# Nanobody mutants against a putative XRE-type DNA-binding protein

The target is a putative XRE-type DNA-binding protein from Pseudomonadota: MTHDMTEFEAGSGNVYADLGDPDADTMLRKAHIAMAIEDRIQARGLTQRAAAALTGIPQPRLSALRNGRFRGISETRMLDALRALGSDVEVIVHPPRNEEGPGRMTVTFAAE

The starting nanobody, numbered sequentially along its chain, is: EVQLVESGGGLVQAGGSLRLSCVASGIYFGLFHMAWYRQPPGNERDWVATIVFEGLKYADSVKGRFTVSRDNAKNTLYLQMNSLEPEDTATYYCWDELRKIWGQGTLVTVSS

Modelled complex:
Amino acid sequence: MTHDMTEFEAGSGNVYADLGDPDADTMLRKAHIAMAIEDRIQARGLTQRAAAALTGIPQPRLSALRNGRFRGISETRMLDALRALGSDVEVIVHPPRNEEGPGRMTVTFAAE
Amino acid sequence: EVQLVESGGGLVQAGGSLRLSCVASGIYFGLFHMAWYRQPPGNERDWVATIVFEGLKYADSVKGRFTVSRDNAKNTLYLQMNSLEPEDTATYYCWDELRKIWGQGTLVTVSS
Repeated sequence: MTHDMTEFEAGSGNVYADLGDPDADTMLRKAHIAMAIEDRIQARGLTQRAAAALTGIPQPRLSALRNGRFRGISETRMLDALRALGSDVEVIVHPPRNEEGPGRMTVTFAAE
Repeated sequence: EVQLVESGGGLVQAGGSLRLSCVASGIYFGLFHMAWYRQPPGNERDWVATIVFEGLKYADSVKGRFTVSRDNAKNTLYLQMNSLEPEDTATYYCWDELRKIWGQGTLVTVSS
């Protein structure tokens, strides 16, 4: 059951891990949150200026998020932006696993 | 809704160059987790290159000959292919890793 070169086509599910990023899990979560922020801005027809006023994230920082530059903004600030854009955010912590190693942290977006 | 459309393929002689484009359509953007793949006739899709905001990686077979770039203002990913060889003949696809979508592909044929 070992992977081969076709695993590379499908990736590991985390492009940052595939590139060796030490913060891969955090970066993947931020990438999904950044995409969600932009989706909501677009769905509401907001300009970048209006989105900045609503979210409290300065316009240059919002532009940076749009371009994939989100390493320097906290995940909490990004989740607060989703709240400002009208999404409820719920954090669910599951019982401890019966497995070795630290638990995983992911972000999941509810279906409509 | 969101689509990736490749273009720029065609017939070219060995030693020639082509520039492929992958245009994303949709409401939102940042093309910050993108890759190029290619599928030679009768073969599997092979990875060519990956680009994120803070990283680029190329397959050994194309290093020094191919260059990936992007223009997020135009929602466009590029693949500049130089010093083309007959072995580069394939249908080239762009891949959005975060959104898990493939383009339709553009055929590149390199003749002797």

All structures and binding outcomes here are computational predictions, and none has been measured.

## 1. Positions 27 and 52

In the binder, CDR1's Ile27 grazes target Gln42, while CDR2's Val52 rests on target Val15 and Leu19. What follows from mutating isoleucine 27 to leucine and valine 52 to aspartate?

The modelled interface deteriorates sharply, and the starting design remains the incumbent. No reliable pose emerges. Burying a charge against hydrophobic side chains is a plausible cause, though the mutations are not tested separately.

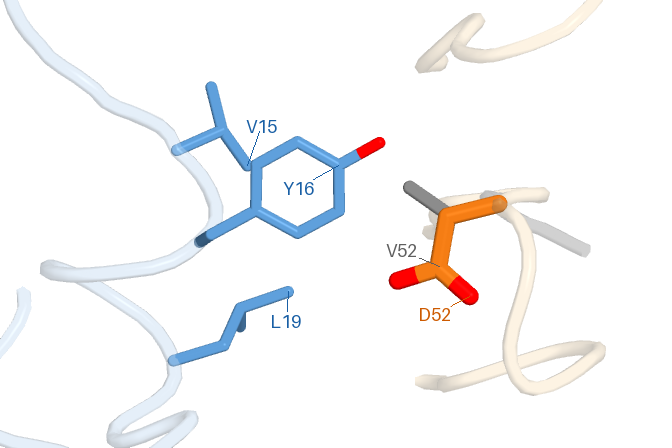
Valine 52 to aspartate beside target Val15, Tyr16 and Leu19, with the old side chain gray, the new one orange and target residues blue. Here and below, any dashes link polar atoms that lie close in one sampled model; the text follows the consensus of the predictions, so the two can differ.

## 2. Positions 52 and 54

Near Val52 and its hydrophobic partners, binder Glu54 forms a salt bridge with target Arg71. How does valine 52 to phenylalanine fare with glutamate 54 to glycine?

The pair is expected to hurt. The binder cannot be placed confidently; the ring may be too bulky, and glycine cannot supply the salt bridge.

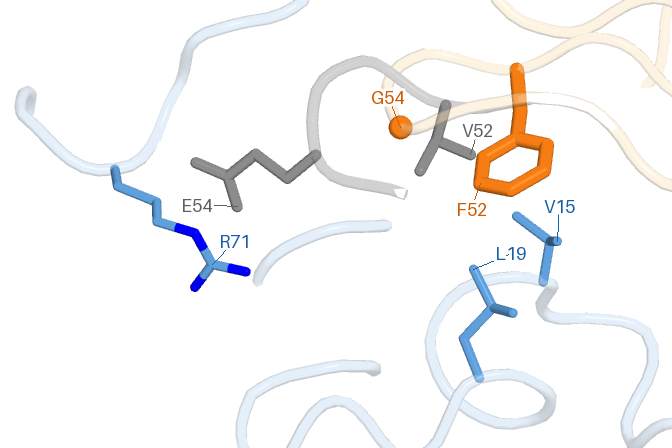
Valine 52 to phenylalanine and glutamate 54 to glycine, with target Val15, Leu19 and Arg71.

## 3. Positions 33 and 97

CDR1's His33 touches target Val15 and Tyr16, hydrogen-bonding to the latter, and CDR3's Glu97 skims target Gly13 and Val15. What do histidine 33 to isoleucine and glutamate 97 to glutamine do?

The modelled interface improves, and this mutant becomes the incumbent. Ile33 keeps both partners without the hydrogen bond, and Gln97 brushes target Gly13. Binder Phe32 trades target Phe70 for Met35. Either a more hydrophobic contact or the removal of a charge could be responsible.

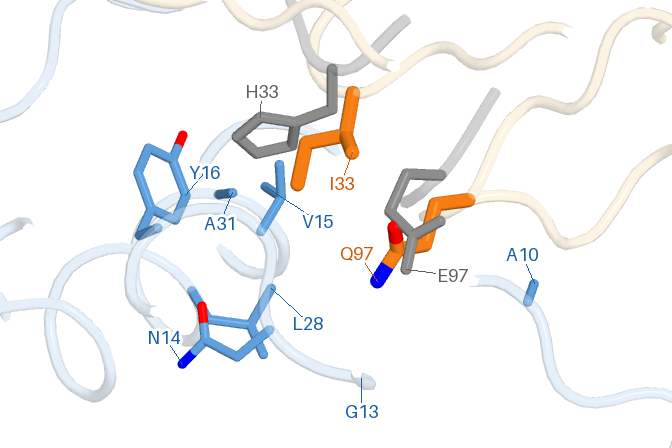
Histidine 33 to isoleucine and glutamate 97 to glutamine, with target Gly13, Val15, Tyr16 and Ala31.

## 4. Positions 29 and 32

In CDR1, Phe29 meets target Glu38, and Phe32 lies against target Ala34, Met35, Arg66, Asn67 and Gly68. What happens with phenylalanine 29 to tyrosine and phenylalanine 32 to isoleucine?

A large predicted improvement carries both mutations forward. Tyr29 only grazes target Gln42, while Ile32 nestles among target Ala31, Ala34, Met35, Gly68 and Phe70. Binder Arg99 gains a salt bridge with target Asp39. The compact branched side chain may suit this hydrophobic pocket, although Tyr29 could contribute too.

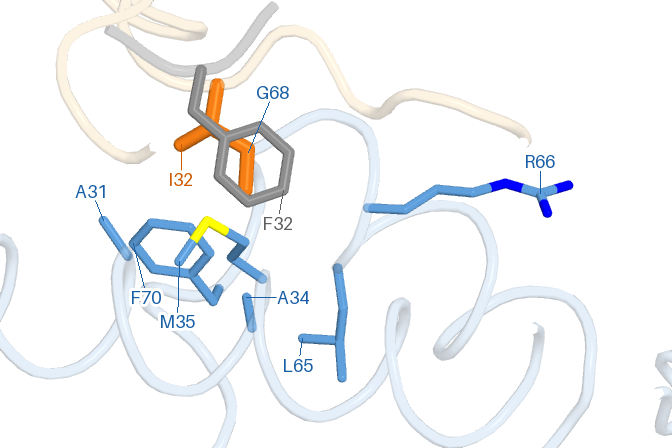
Phenylalanine 32 to isoleucine among target Ala31, Ala34, Met35, Gly68 and Phe70.

## 5. Positions 52 and 53

Binder Val52 now contacts target Val15 and Tyr16, and Phe53 covers target Gly68 and Arg69. Do valine 52 to isoleucine and phenylalanine 53 to valine matter?

Predicted binding is about the same, so the incumbent stays. Both positions keep their partners, and Ile52 also reaches target Leu19. Contacts lost elsewhere, notably with target Asn67, may offset that gain.

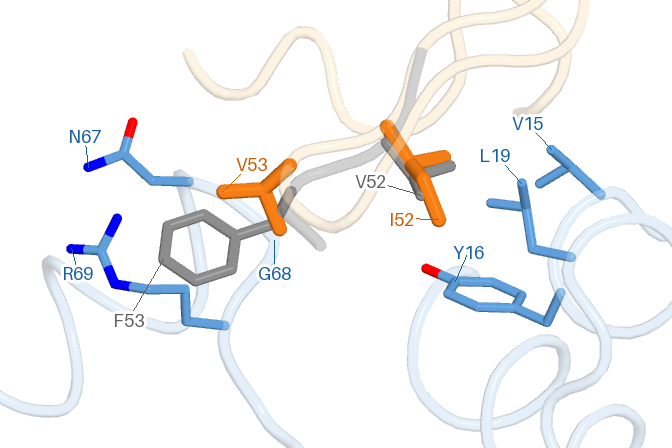
Valine 52 to isoleucine and phenylalanine 53 to valine, with target Val15, Tyr16, Leu19, Gly68 and Arg69.

## 6. Positions 53 and 98

Binder Phe53 lies on the target's Gly68–Arg69 loop, and CDR3's Leu98 on its helical Ala31, His32 and Met35. What comes of phenylalanine 53 to glycine and leucine 98 to asparagine?

Together they are expected to hurt badly. The pose shifts, Gly53 makes only glancing contacts, and Asn98 retains just target Met35. Stripping hydrophobic surface from both sites probably loosens the fit.

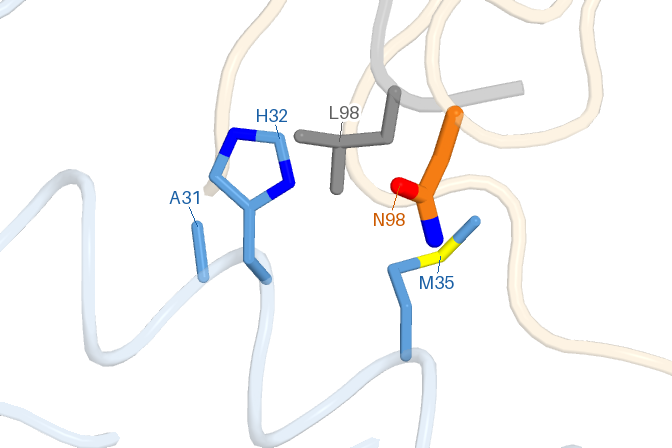
Leucine 98 to asparagine, with target Ala31, His32 and Met35.

## 7. Positions 28 and 32

CDR1's Tyr28 leans on target Gln42 and Arg66, while Ile32 occupies the pocket by target Met35. How do tyrosine 28 to histidine and isoleucine 32 to methionine compare?

The modelled interface deteriorates greatly. His28 makes a backbone hydrogen bond to target Arg66. Met32 leaves target Ala31, Met35 and Phe70 for Arg66 and Asn67, and the salt bridge to target Asp39 disappears. An unbranched chain may fit the pocket poorly, though His28 could share the blame.

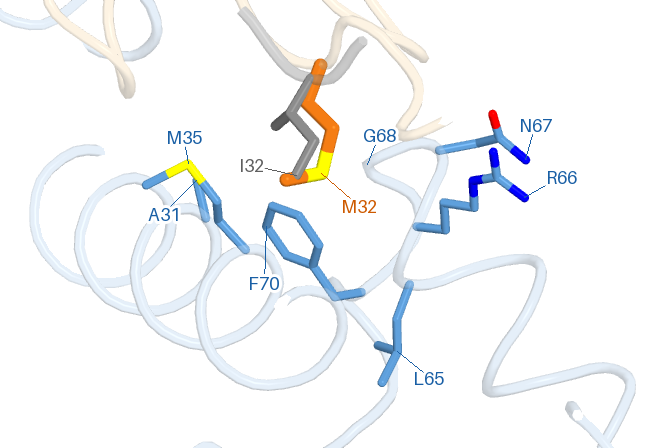
Isoleucine 32 to methionine, with target Ala31, Met35, Arg66, Asn67 and Phe70.

## 8. Positions 32 and 52

Binder Ile32 sits between target Met35 and Phe70, and Val52 against target Val15 and Tyr16. What results from isoleucine 32 to phenylalanine with valine 52 to isoleucine?

Predicted binding falls steeply. The pose shifts, and Phe32 gives up target Ala31, Ala34 and Phe70 for Leu65, Arg66 and Asn67. Ile52 adds target Leu19, as it does harmlessly in mutant 5, so the ring at 32 is the likelier problem.

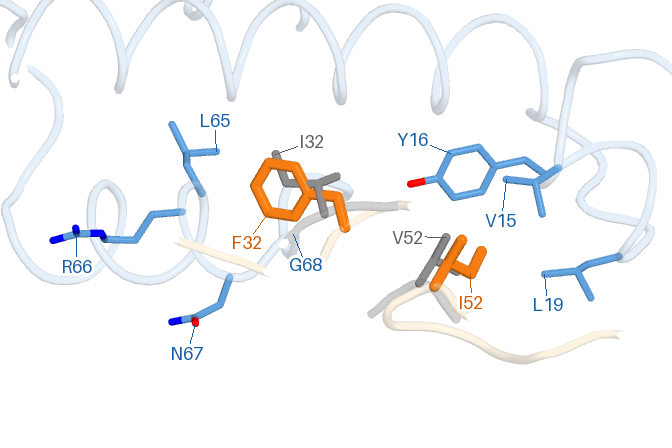
Isoleucine 32 to phenylalanine and valine 52 to isoleucine, with target Val15, Tyr16, Leu19, Leu65 and Arg66.

## 9. Positions 27 and 56

Binder Ile27 rests on target Gln42, and CDR2's Leu56 skims target Leu19. What is the effect of isoleucine 27 to leucine and leucine 56 to tyrosine?

The modelled interface holds steady, and the incumbent stands. Each new residue just brushes the same partner, suggesting peripheral positions. This also points toward Asp52 as the trouble in mutant 1.

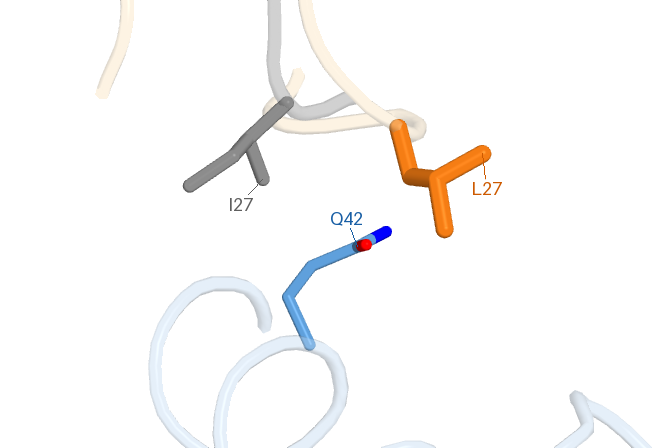
Isoleucine 27 to leucine beside target Gln42.

## 10. Positions 29 and 98

Binder Tyr29 lightly touches target Gln42, while Leu98 covers target Ala31, His32 and Met35. How does the binder take tyrosine 29 to aspartate and leucine 98 to aspartate?

These mutations are expected to hurt severely. In a different pose, Asp29 has no stable partner and Asp98 keeps only target Met35. Together with mutant 6, this suggests that polar residues suit position 98 poorly, though neither mutant isolates it.

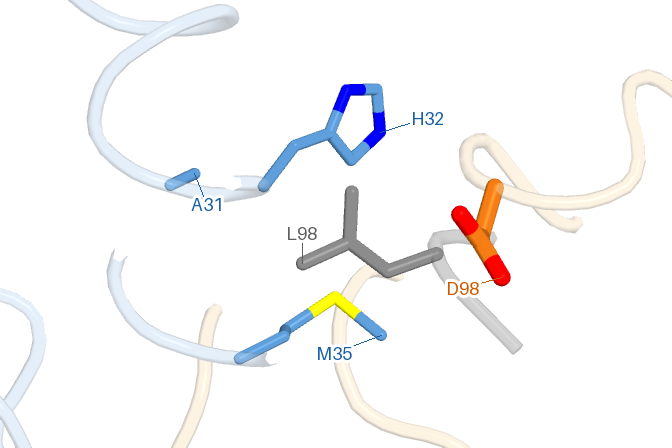
Leucine 98 to aspartate, with target Ala31, His32 and Met35.

## 11. Positions 28 and 53

Binder Tyr28 contacts target Gln42 and Arg66, and Phe53 contacts target Gly68 and Arg69. Where do tyrosine 28 to arginine and phenylalanine 53 to leucine lead?

The prediction hardly moves, and neither mutation is kept. Arg28 only grazes target Gln42, but binder Tyr29 picks up target Glu38 and Arg66, perhaps compensating. Leu53 preserves the loop contacts, so an aromatic ring seems unnecessary there.

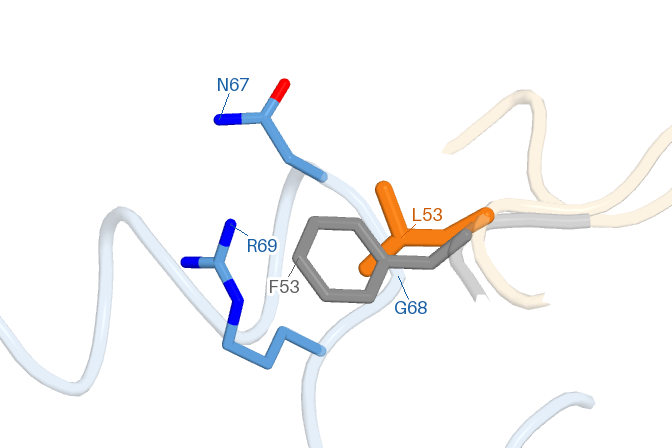
Phenylalanine 53 to leucine, with target Asn67, Gly68 and Arg69.

## 12. Positions 52 and 98

Binder Val52 fits against target Val15 and Tyr16, and Leu98 against target Ala31, His32 and Met35. What about valine 52 to tyrosine with leucine 98 to phenylalanine?

The modelled interface deteriorates drastically. No dependable pose is found, so any explanation is tentative, but either ring could overcrowd its site. Mutant 2 also puts an aromatic residue at 52.

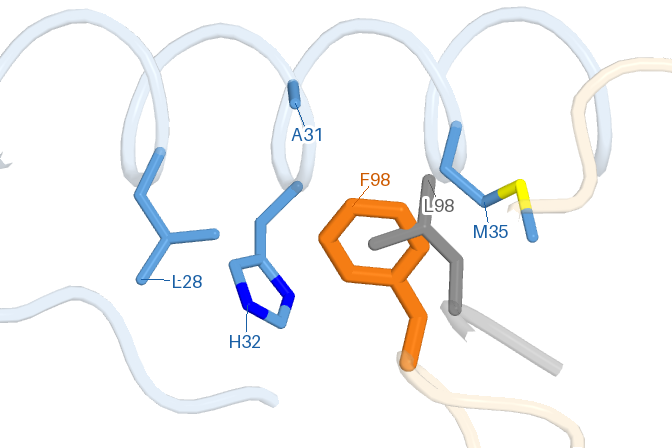
Leucine 98 to phenylalanine, with target Leu28, Ala31, His32 and Met35.

## 13. Positions 28 and 52

Binder Tyr28 lies along target Gln42 and Arg66, and Val52 along target Val15 and Tyr16. What if tyrosine 28 to arginine is combined with valine 52 to isoleucine?

Little change in binding is predicted, leaving the incumbent in place. Arg28 comes near the like-charged target Arg66, but binder Tyr29 and Gly30 gain contacts with that residue, possibly balancing the repulsion. Ile52 again reaches target Leu19 without evident benefit.

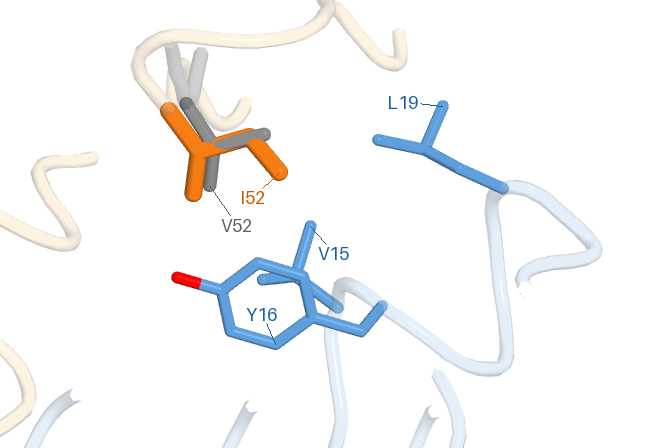
Valine 52 to isoleucine, with target Val15, Tyr16 and Leu19.

## 14. Positions 32 and 57

Binder Ile32 fills the pocket by target Met35, and CDR2's Lys57 touches target Asp18. How do isoleucine 32 to aspartate and lysine 57 to glutamate fare?

A large loss is predicted. The pose shifts, Asp32 merely brushes target Arg66, Glu57 moves to target Leu19, and the salt bridge to target Arg71 breaks. Both carboxylates look ill suited, one to a hydrophobic pocket and the other to an acidic neighbor.

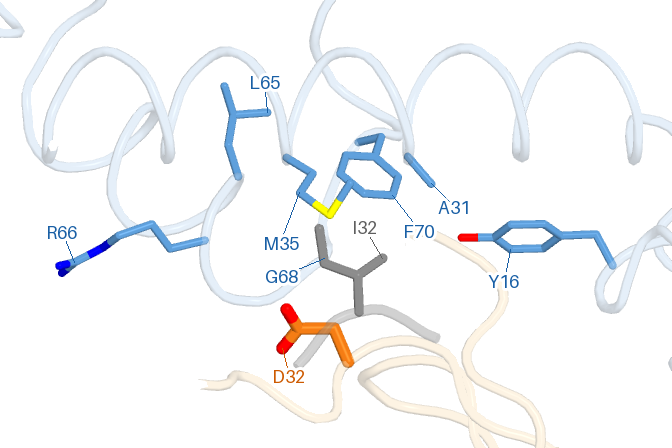
Isoleucine 32 to aspartate, with target Ala31, Met35, Arg66 and Phe70.

## 15. Positions 28 and 30

In CDR1, Tyr28 meets target Gln42 and Arg66, and Gly30 grazes Arg66. What do tyrosine 28 to isoleucine and glycine 30 to arginine bring?

The modelled interface deteriorates substantially. Ile28 only skims target Gln42, Arg30 presses against the positive target Arg66, and binder Ile32 loses target Ala31, Ala34 and Met35. Repulsion or lost glycine flexibility may displace the loop, though Ile28 cannot be cleared.

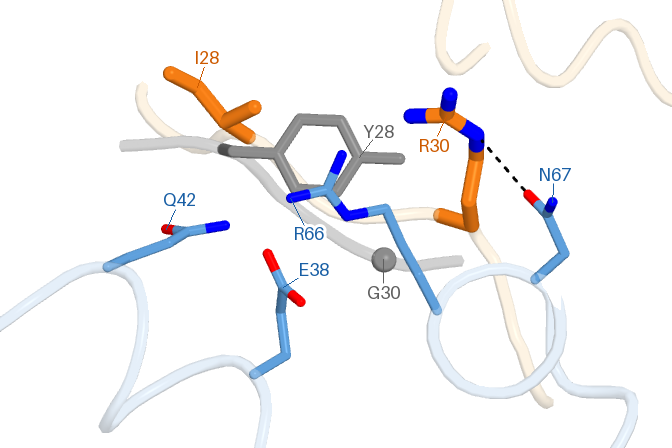
Tyrosine 28 to isoleucine and glycine 30 to arginine, with target Glu38, Gln42 and Arg66.

## 16. Positions 56 and 95

Binder Leu56 brushes target Leu19, and CDR3's Trp95 has no consistent target contact. Do leucine 56 to threonine and tryptophan 95 to tyrosine make a difference?

The pair is expected to help, and it joins the incumbent. Thr56 still only brushes target Leu19 and Tyr95 has no stable partner, so the contacts do not explain the gain.

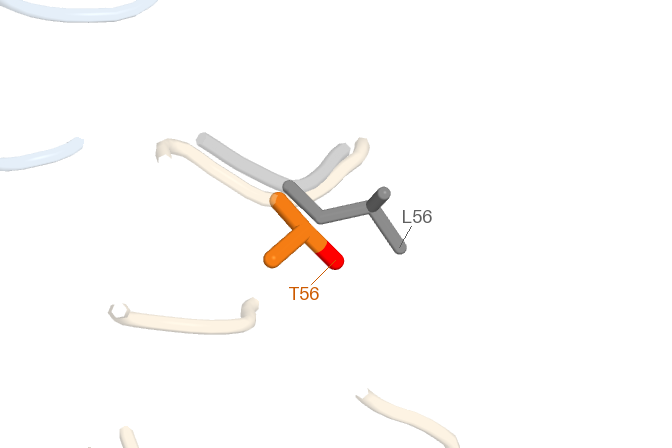
Leucine 56 to threonine, with no target residue near enough to draw.

## 17. Positions 32 and 55

Binder Ile32 contacts target Ala31, Ala34, Met35, Gly68 and Phe70, while CDR2's Gly55 skims target Leu19. What happens with isoleucine 32 to leucine and glycine 55 to lysine?

The modelled interface deteriorates markedly. The pose shifts, Leu32 is left grazing target Arg66, and Lys55 finds no steady partner. The pocket may depend on isoleucine's particular branching, or CDR2 may need its flexible glycine.

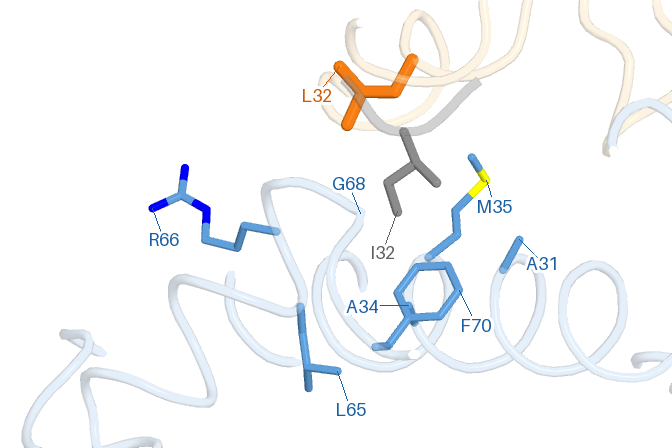
Isoleucine 32 to leucine, with target Ala31, Ala34, Met35, Arg66 and Phe70.

## What the predictions favor

Mutant 16 is the best overall, with a confidently modelled interface and far better predicted binding than the start. It carries Tyr29, Ile32, Ile33, Thr56, Tyr95 and Gln97: EVQLVESGGGLVQAGGSLRLSCVASGIYYGLIIMAWYRQPPGNERDWVATIVFEGTKYADSVKGRFTVSRDNAKNTLYLQMNSLEPEDTATYYCYDQLRKIWGQGTLVTVSS

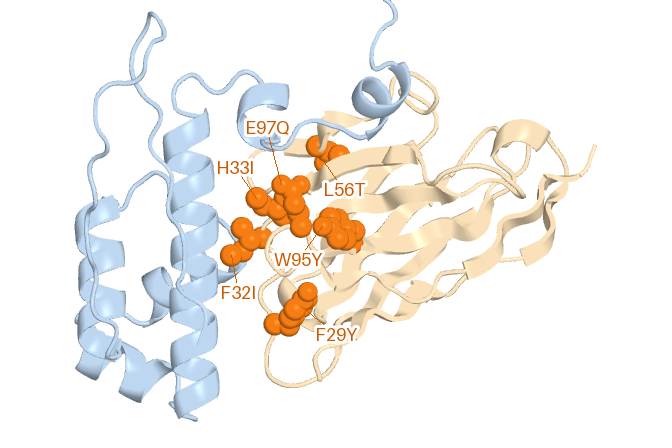
The final complex, with the target pale blue, the binder pale orange and side chains that differ from the start as orange spheres.

The predictions favor compact hydrophobic side chains at the binder's contact core: isoleucine at 32 between target Met35 and Phe70, and Ile33 and Leu98 against the Ala31 helix. Position 52 accepts valine or isoleucine against target Val15 and Tyr16, and 53 accepts phenylalanine, leucine or valine over target Gly68 and Arg69.

Around this core, the favored design pairs binder Glu54 with target Arg71 and binder Arg99 with target Asp39. Binder Gln97 hydrogen-bonds to target Gly13, and framework Arg70 and Asn72 to target Asn67.

Although every mutant pairs two changes, the pattern argues against replacing Ile32, placing aspartate or an aromatic ring at 52 or 98, or shrinking 53 to glycine. It also cautions against arginine at 30 beside target Arg66 and glutamate at 57 beside target Asp18.